Scientist: The antibody Fv covers a surface of strands and loops, where hydrophobic side chains lie beside lysines and arginines, on a MoaD/ThiS family protein from unclassified Methanosarcinaceae.

The target is MKITILAYGRLREYFPEKTETAFSENTDLKEILRQFSLENDDGGSLLFDCSGHLRRNIIVQVNKKRIVCDSAASFFPKDGDEIILYPPVSGG

The starting design is VH: QVQLVQSGAEVKKPGSSVKVSCRASGGTFSESTISWVRQAPGQGLEWMGGIILIIGLTHYAQKFQGRVTITADASTSTAYMELSSLRSEDTAVYYCAREEYKYDSDSDPDLDLIVYWGQGTLVTVSS VL: AIRMTQSPSSVSASVGDRVTITCRASQSIDSLLAWYQQKPGKAPKLLIYSASRLQSGVPSRFSGSGSGTDFTLTISSLQPEDFATYYCQQFLEIEYTFGPGTKVDIK

Co-folded model of the target and the binder:
Amino acid sequence: MKITILAYGRLREYFPEKTETAFSENTDLKEILRQFSLENDDGGSLLFDCSGHLRRNIIVQVNKKRIVCDSAASFFPKDGDEIILYPPVSGG
Amino acid sequence: QVQLVQSGAEVKKPGSSVKVSCRASGGTFSESTISWVRQAPGQGLEWMGGIILIIGLTHYAQKFQGRVTITADASTSTAYMELSSLRSEDTAVYYCAREEYKYDSDSDPDLDLIVYWGQGTLVTVSS
Amino acid sequence: AIRMTQSPSSVSASVGDRVTITCRASQSIDSLLAWYQQKPGKAPKLLIYSASRLQSGVPSRFSGSGSGTDFTLTISSLQPEDFATYYCQQFLEIEYTFGPGTKVDIK
Repeated sequence: MKITILAYGRLREYFPEKTETAFSENTDLKEILRQFSLENDDGGSLLFDCSGHLRRNIIVQVNKKRIVCDSAASFFPKDGDEIILYPPVSGG
Repeated sequence: QVQLVQSGAEVKKPGSSVKVSCRASGGTFSESTISWVRQAPGQGLEWMGGIILIIGLTHYAQKFQGRVTITADASTSTAYMELSSLRSEDTAVYYCAREEYKYDSDSDPDLDLIVYWGQGTLVTVSS
Repeated sequence: AIRMTQSPSSVSASVGDRVTITCRASQSIDSLLAWYQQKPGKAPKLLIYSASRLQSGVPSRFSGSGSGTDFTLTISSLQPEDFATYYCQQFLEIEYTFGPGTKVDIK
């Protein structure tokens, strides 16, 4: 399946705005993001912590829906899906 | 402290358009989400559309698709909502709302949602 | 779009009463539900987000619960300033939807 990953905000310092990549069918969203994070070690640390957990402070959208961090491993994108990643506003 | 100040009340004729402004102060405008919500007299809240500024994505409720346009100007920290082909049932108070997601710390980065509201803009559509 | 319903449409209660308001989504929204309070002539105010998380500065007598399709807002001891209309709102989809509102009158 062919997946497009769109990175915004601070993520653009480490990743291209648009990445098109192929995955085998039945690859879950968490694994897709893990493989994406390996393209840049510094950028990857914005997506995953040192224990390998997906960070809750990155907003993930697929098909106009937010994907809750804990649901990423049970979400299976389809061929042609776009994954949108952006960081939240850091506040005081 | 984020504050949202909306443009003043308007009286419009059927078939015309209205453009309501929402000026934000404080926070980081380009990293927020702005929604437009209306409320007809004596009725509930109705989401019209919004703009996710960090990604430049604008989305509209299906009911308003084709009649509403939401834009933003980062240089003035101002969002706009334009509603065309006005009808009497479009008489309502129009609110802008700004969403910000914040986190507490790197060790427990649960997202906190904060929503700021403008004061509302009354738009009256009458012949 | 995800349809939201609320029950009851209105309630009259006395100061000190426990008030419970329910909200139902037409499909699962996980925990991505907010509760708003609106007083007459005022903009809405966020009380609770993510179903159960209290916004800063909101009194602890307000609480939220639920996940999936069924959600509850509870006011443990109603105060005179709690006269308002309460709305639920889903934010799973980027096309947000509100419930129709529940009006709370204080006797």

Colleague: Every structure and outcome here is a model's prediction, plausible but untested by experiment. Numbering is sequential along each chain, with H: for heavy, L: for light and no prefix for target residues.

Scientist: What happens with H:I55V and H:Y101L?

Colleague: Predicted binding is much weaker, with no reliable pose. Originally, H:I55 in CDR-H2 rests against Y8, I84 and Y86, while H:Y101 in CDR-H3 touches I59 and P88 and hydrogen-bonds to R66. Both replacements are smaller and leucine lacks the hydroxyl, so either could be responsible.

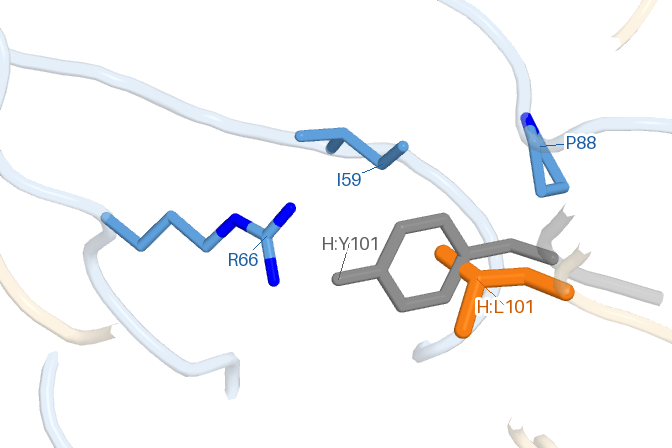
H:Y101L near I59, R66 and P88, with the old side chain gray, the new one orange and target residues blue. Only one of the repeated predictions is pictured each time, with dashes for its possible hydrogen bonds; the text goes by what most predictions agree on, which may be fewer bonds.

Scientist: And H:Y101G with H:Y103D?

Colleague: A large predicted loss, again without a dependable pose. Glycine removes the side chain facing I59 and P88, and aspartate replaces the ring against N57 and S90. Losing that aromatic surface may leave CDR-H3 little to grip with.

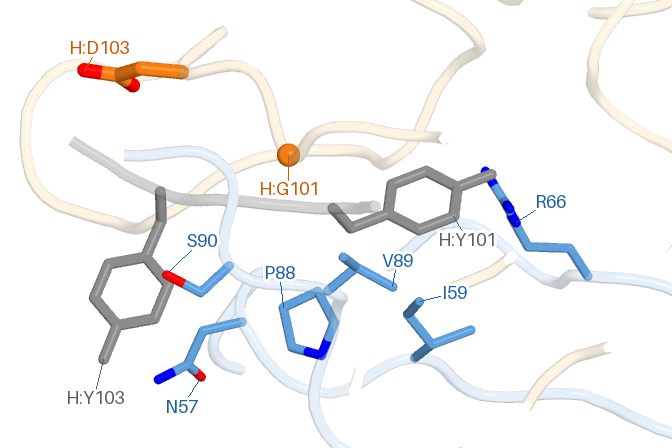
H:Y101G and H:Y103D with N57, I59, R66, P88, V89 and S90.

Scientist: What about H:E31Y with H:Y101E?

Colleague: It scores far below the start, and its placement is uncertain. H:E31 in CDR-H1 originally touches V89. Glutamate at H:101 might pair with R66, but would put charge beside nonpolar I59 and P88. I can't separate the mutations' effects.

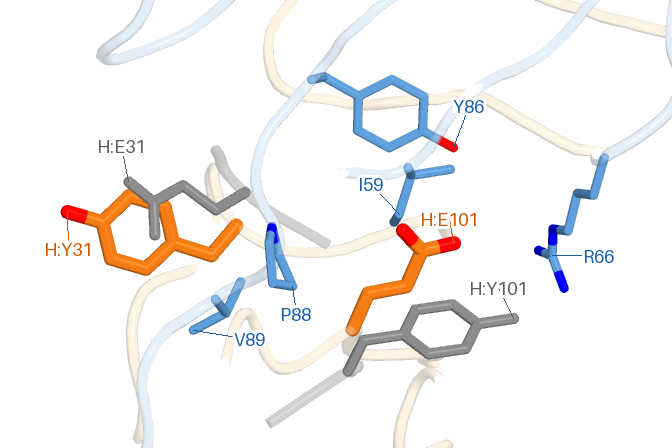
H:Y101E and H:E31Y, laid onto the earlier pose, with I59, R66, Y86, P88 and V89.

Scientist: Next, H:I54V and L:Q27W?

Colleague: The modelled interaction gets much weaker, with no trustworthy pose. H:I54 fits against G9, Y86 and P87, while L:Q27 in CDR-L1 only grazes K65. Valine may fall short, or tryptophan may crowd the edge.

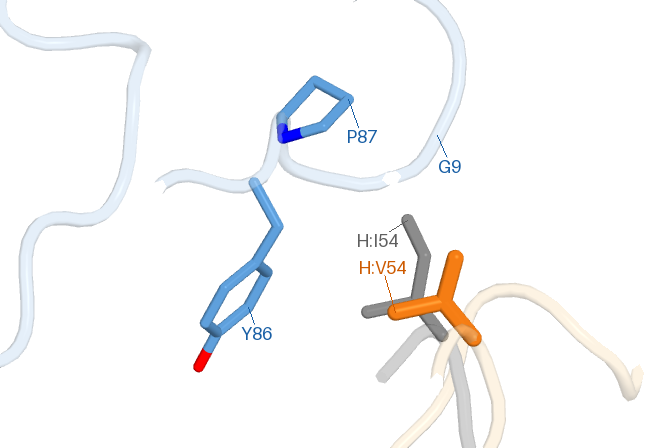
H:I54V, laid onto the earlier pose, with G9, Y86 and P87.

Scientist: What does L:L92T do?

Colleague: The score is essentially unchanged, so we keep the starting design. This CDR-L3 residue hydrogen-bonds to R66 backbone to backbone, which threonine preserves. It gains contact with K65 as L:E93 loses it, perhaps an even trade.

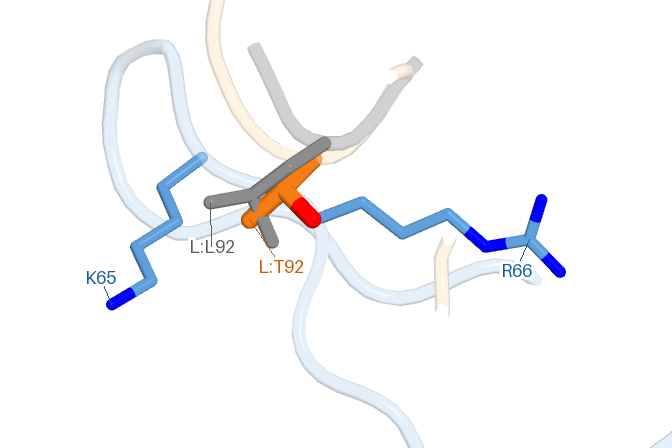
L:L92T with K65 and R66.

Scientist: And H:L57K?

Colleague: Predicted binding is stronger, making this the best design so far. Leucine only brushes Q61, whereas lysine lies against I84, and H:E100 now meets V89. Lysine's long hydrocarbon stem can cover a hydrophobic residue, and nearby E82 may suit its charged tip.

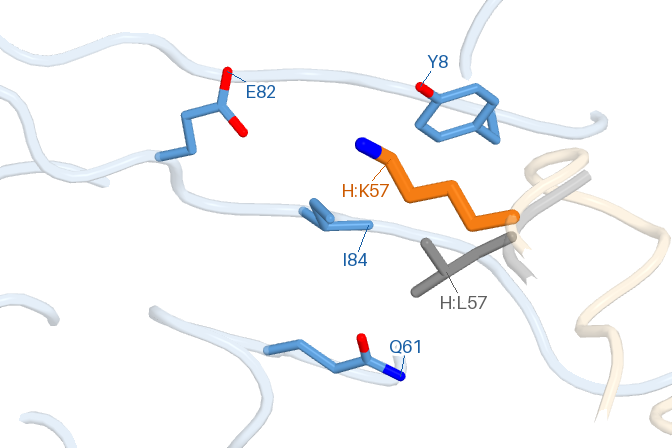
H:L57K with Y8, Q61, E82 and I84.

Scientist: What about H:Y101W with L:L92T?

Colleague: That is a predicted gain, and both carry forward. Tryptophan keeps tyrosine's contact with I59 and its backbone bond to V89, though not its contact with R66. Neighboring H:K102 gains V89, and threonine again adds K65. Since L:L92T alone was neutral earlier, the larger ring is the likelier cause.

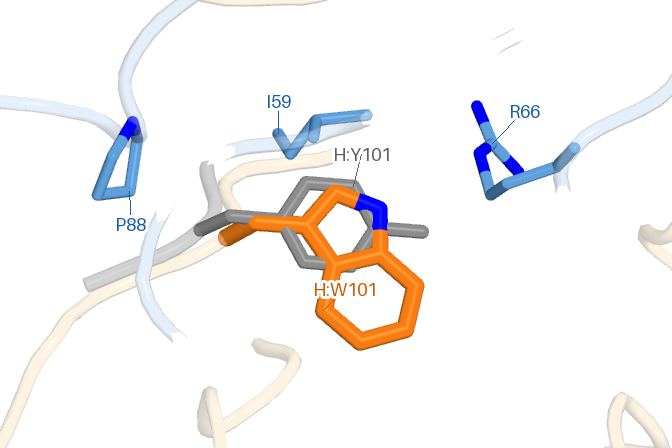
H:Y101W with I59, R66 and P88.

Scientist: And H:I55Y with H:W101Y?

Colleague: The pair scores far below the best design so far. H:Y55 hydrogen-bonds to Q61 but loses isoleucine's contact with Y86. H:Y101 bonds to R66, yet the bonds from H:E31 to S90 and L:F91 to R66 disappear. Earlier designs tolerate H:Y101, so I suspect the ring at H:55 fits poorly, although giving up tryptophan may also cost.

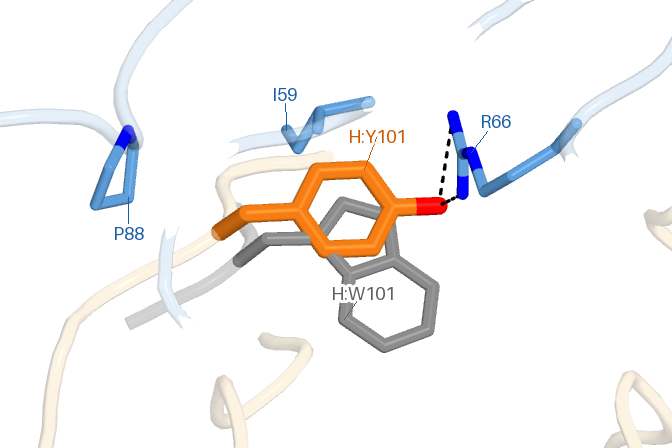
H:W101Y with I59, R66 and P88.

Scientist: How do H:K102P and L:E93I fare?

Colleague: The modelled interaction gets much weaker. Proline largely gives up lysine's contact with V89 and may constrain CDR-H3. Isoleucine sits closer to K65 than glutamate does, but removes a negative charge beside K64 and K65. Either could matter.

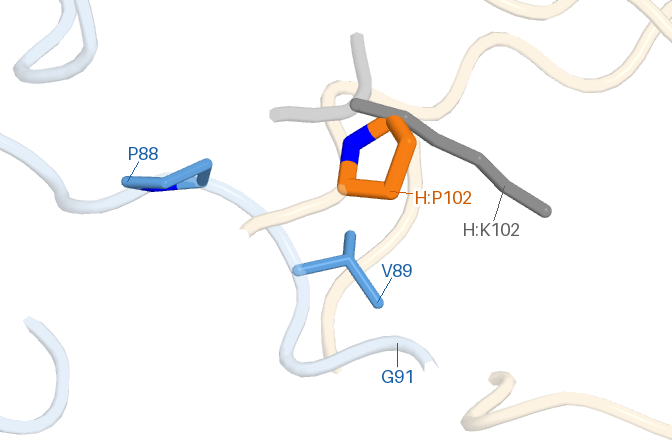
H:K102P with P88, V89 and G91.

Scientist: What about H:T58I and H:Y103F?

Colleague: This design is superior by the score, and we keep both. Neither residue at H:58 touches the target consistently, and phenylalanine meets N57 just as tyrosine does. The hydroxyl seems dispensable, but the contacts don't explain the gain.

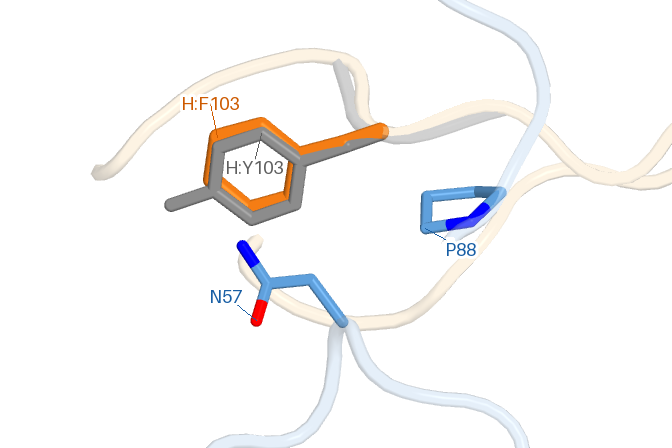
H:Y103F with N57 and P88.

Scientist: Now H:K102N, L:D30P, L:L32K and L:F91L together?

Colleague: Predicted binding is far weaker. Asparagine loosens the hold on V89, proline leaves V68, and L:K32 keeps V68 but loses R66, possibly through charge repulsion. L:L91 retains the backbone bond to R66, while H:W101 loses I59. No single mutation can be blamed.

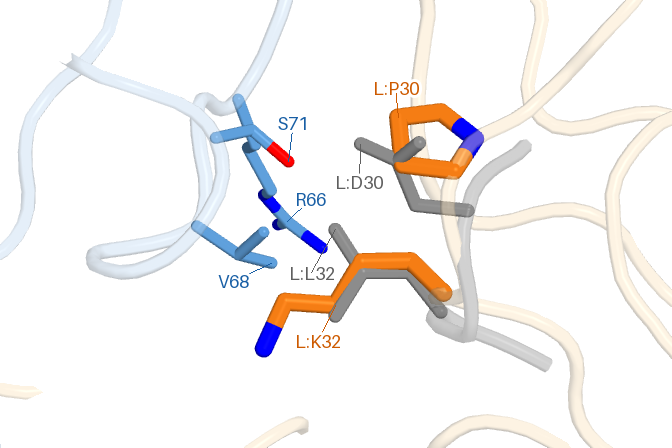
L:L32K and L:D30P with R66, V68 and S71.

Scientist: And H:D110F, H:L113I, L:D30Y and L:I94F?

Colleague: The modelled interaction gets stronger, and this becomes the best design so far. L:Y30 spreads across I67, V68 and S71, where aspartate reaches only V68. L:F94 keeps its hold on K64, backbone bond included, and adds R66, while H:W101 gains R66 and P88. H:F110 gives up the salt bridge to R56, and neither it nor H:I113 makes lasting contact. The broader light-chain rings plausibly help, though none is tested alone.

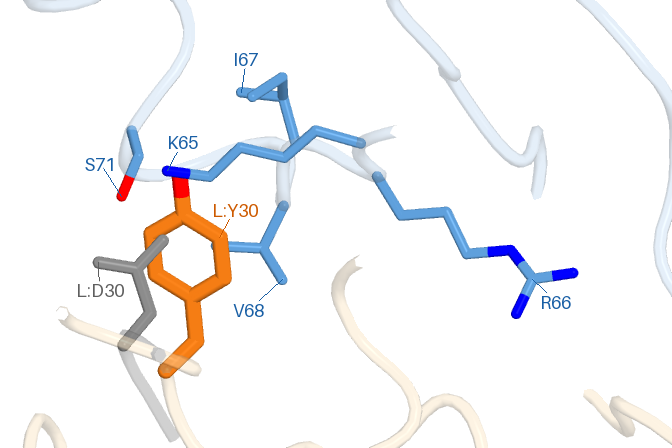
L:D30Y with K65, R66, I67, V68 and S71.

Scientist: What follows from H:E100Y and H:F103E?

Colleague: It is inferior by the score. H:Y100 loses glutamate's contact with V89. H:E103 hydrogen-bonds to N57 and touches P88, but lacks the ring's contact with R56. H:D108 gains a salt bridge to R56 while H:E31 loses its bonds to S90, so the new polar contacts apparently don't compensate.

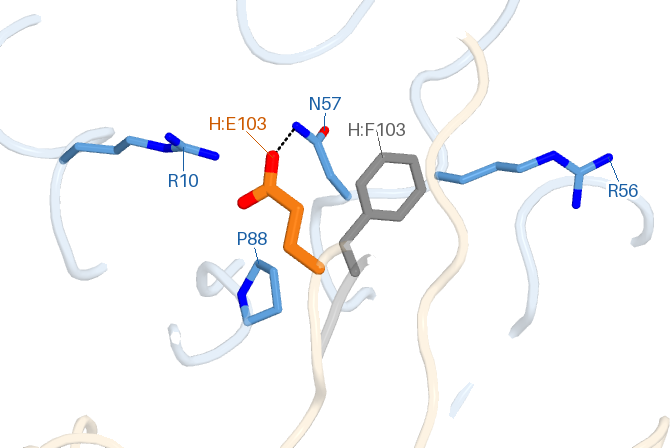
H:F103E with R10, R56, N57 and P88.

Scientist: And H:P109S?

Colleague: That brings a large predicted loss. Proline only skims R56, whereas serine reaches V68 and hydrogen-bonds to the C69 backbone. However, H:I52 loses Y86, H:I54 loses P87 and H:E100 loses V89. Proline probably holds CDR-H3 in a shape that supports those distant contacts.

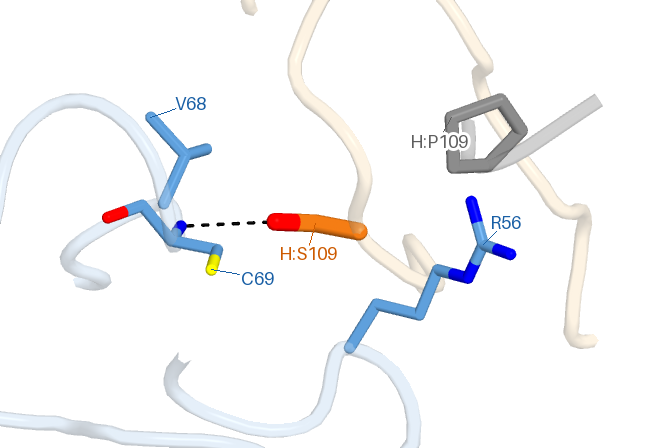
H:P109S, with the old binder laid onto the new pose, near R56, V68 and C69.

Scientist: What about H:K57I, H:P109Y, L:S28I and L:Y30F?

Colleague: The variant scores far below the best design so far, and its pose shifts. H:I57 loses lysine's salt bridge to E82 and most of its contact with I84. L:F30 leaves I67 and V68, L:I28 no longer grazes K65, and H:Y109 moves onto V68. CDR-H2 loosens as it does with H:P109S, so losing proline may contribute again.

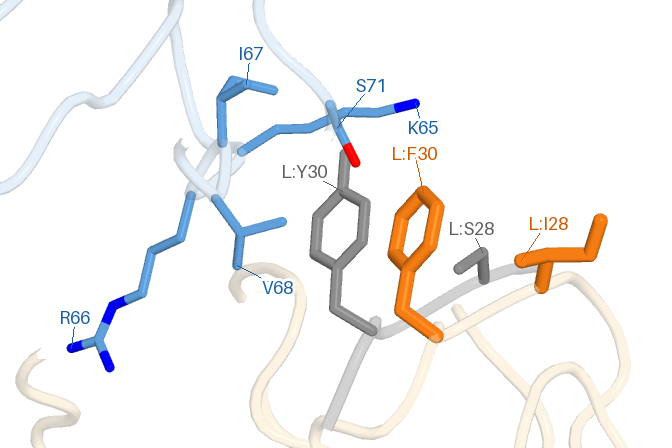
L:Y30F and L:S28I with K65, R66, I67, V68 and S71.

Scientist: And L:F94H with L:Y96H?

Colleague: Predicted binding is much weaker. L:H94 keeps the backbone bond to K64 and adds a hydrogen bond to Q61, but loses R66. L:H96 still bonds to R66, as tyrosine does, yet the salt bridge from H:E99 to R66 disappears. Smaller, more polar rings may support that arginine less well.

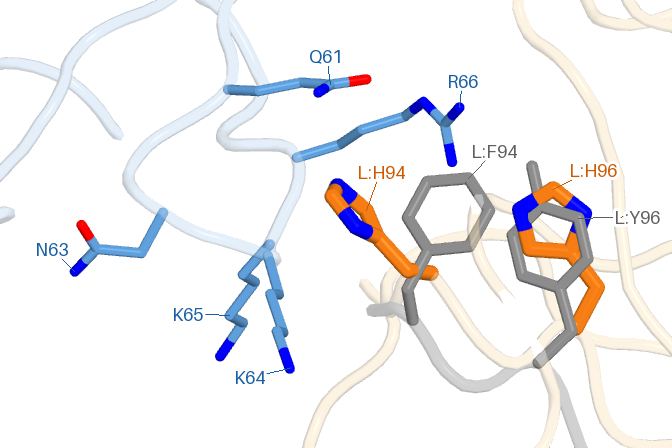
L:F94H and L:Y96H with Q61, N63, K64, K65 and R66.

Scientist: Which design is best overall?

Colleague: The one carrying H:L57K, H:T58I, H:Y101W, H:Y103F, H:D110F, H:L113I, L:D30Y, L:L92T and L:I94F. It scores far above the start, with a confidently modelled interface.

Its sequence is VH: QVQLVQSGAEVKKPGSSVKVSCRASGGTFSESTISWVRQAPGQGLEWMGGIILIIGKIHYAQKFQGRVTITADASTSTAYMELSSLRSEDTAVYYCAREEWKFDSDSDPFLDIIVYWGQGTLVTVSS VL: AIRMTQSPSSVSASVGDRVTITCRASQSIYSLLAWYQQKPGKAPKLLIYSASRLQSGVPSRFSGSGSGTDFTLTISSLQPEDFATYYCQQFTEFEYTFGPGTKVDIK

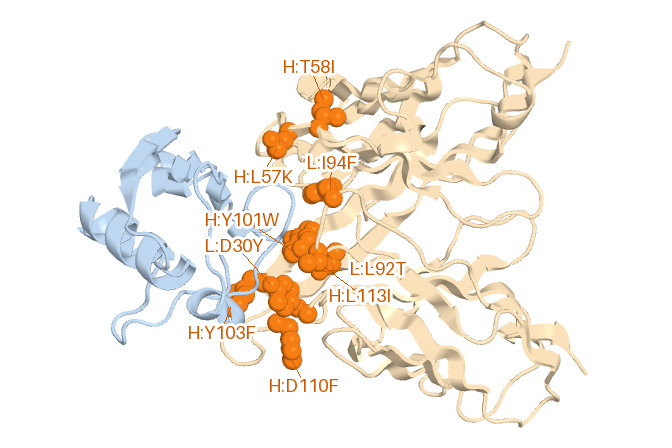
The final complex, with the target pale blue, the binder pale orange and side chains that differ from the start as orange spheres.

Scientist: So what does this target want from a binder?

Colleague: The predictions favor isoleucines at H:52, H:54 and H:55 over the patch of Y8, I84, Y86 and P87, with lysine at H:57 reaching I84 and E82. They favor aromatic rings at H:101, ideally tryptophan, against I59 and P88, at H:103 against R56 and N57, and at L:30, as tyrosine, across I67, V68 and S71. R66 is best surrounded by acidic H:E99, the rings of L:F94 and L:Y96, and backbone bonds from CDR-L3.

They argue against replacing H:P109, shortening the CDR-H2 isoleucines or trading interface rings for small or charged residues, although only the proline is tested in isolation. A new hydrogen bond is not enough: several variants gain one, lose contacts elsewhere and have weaker predicted binding.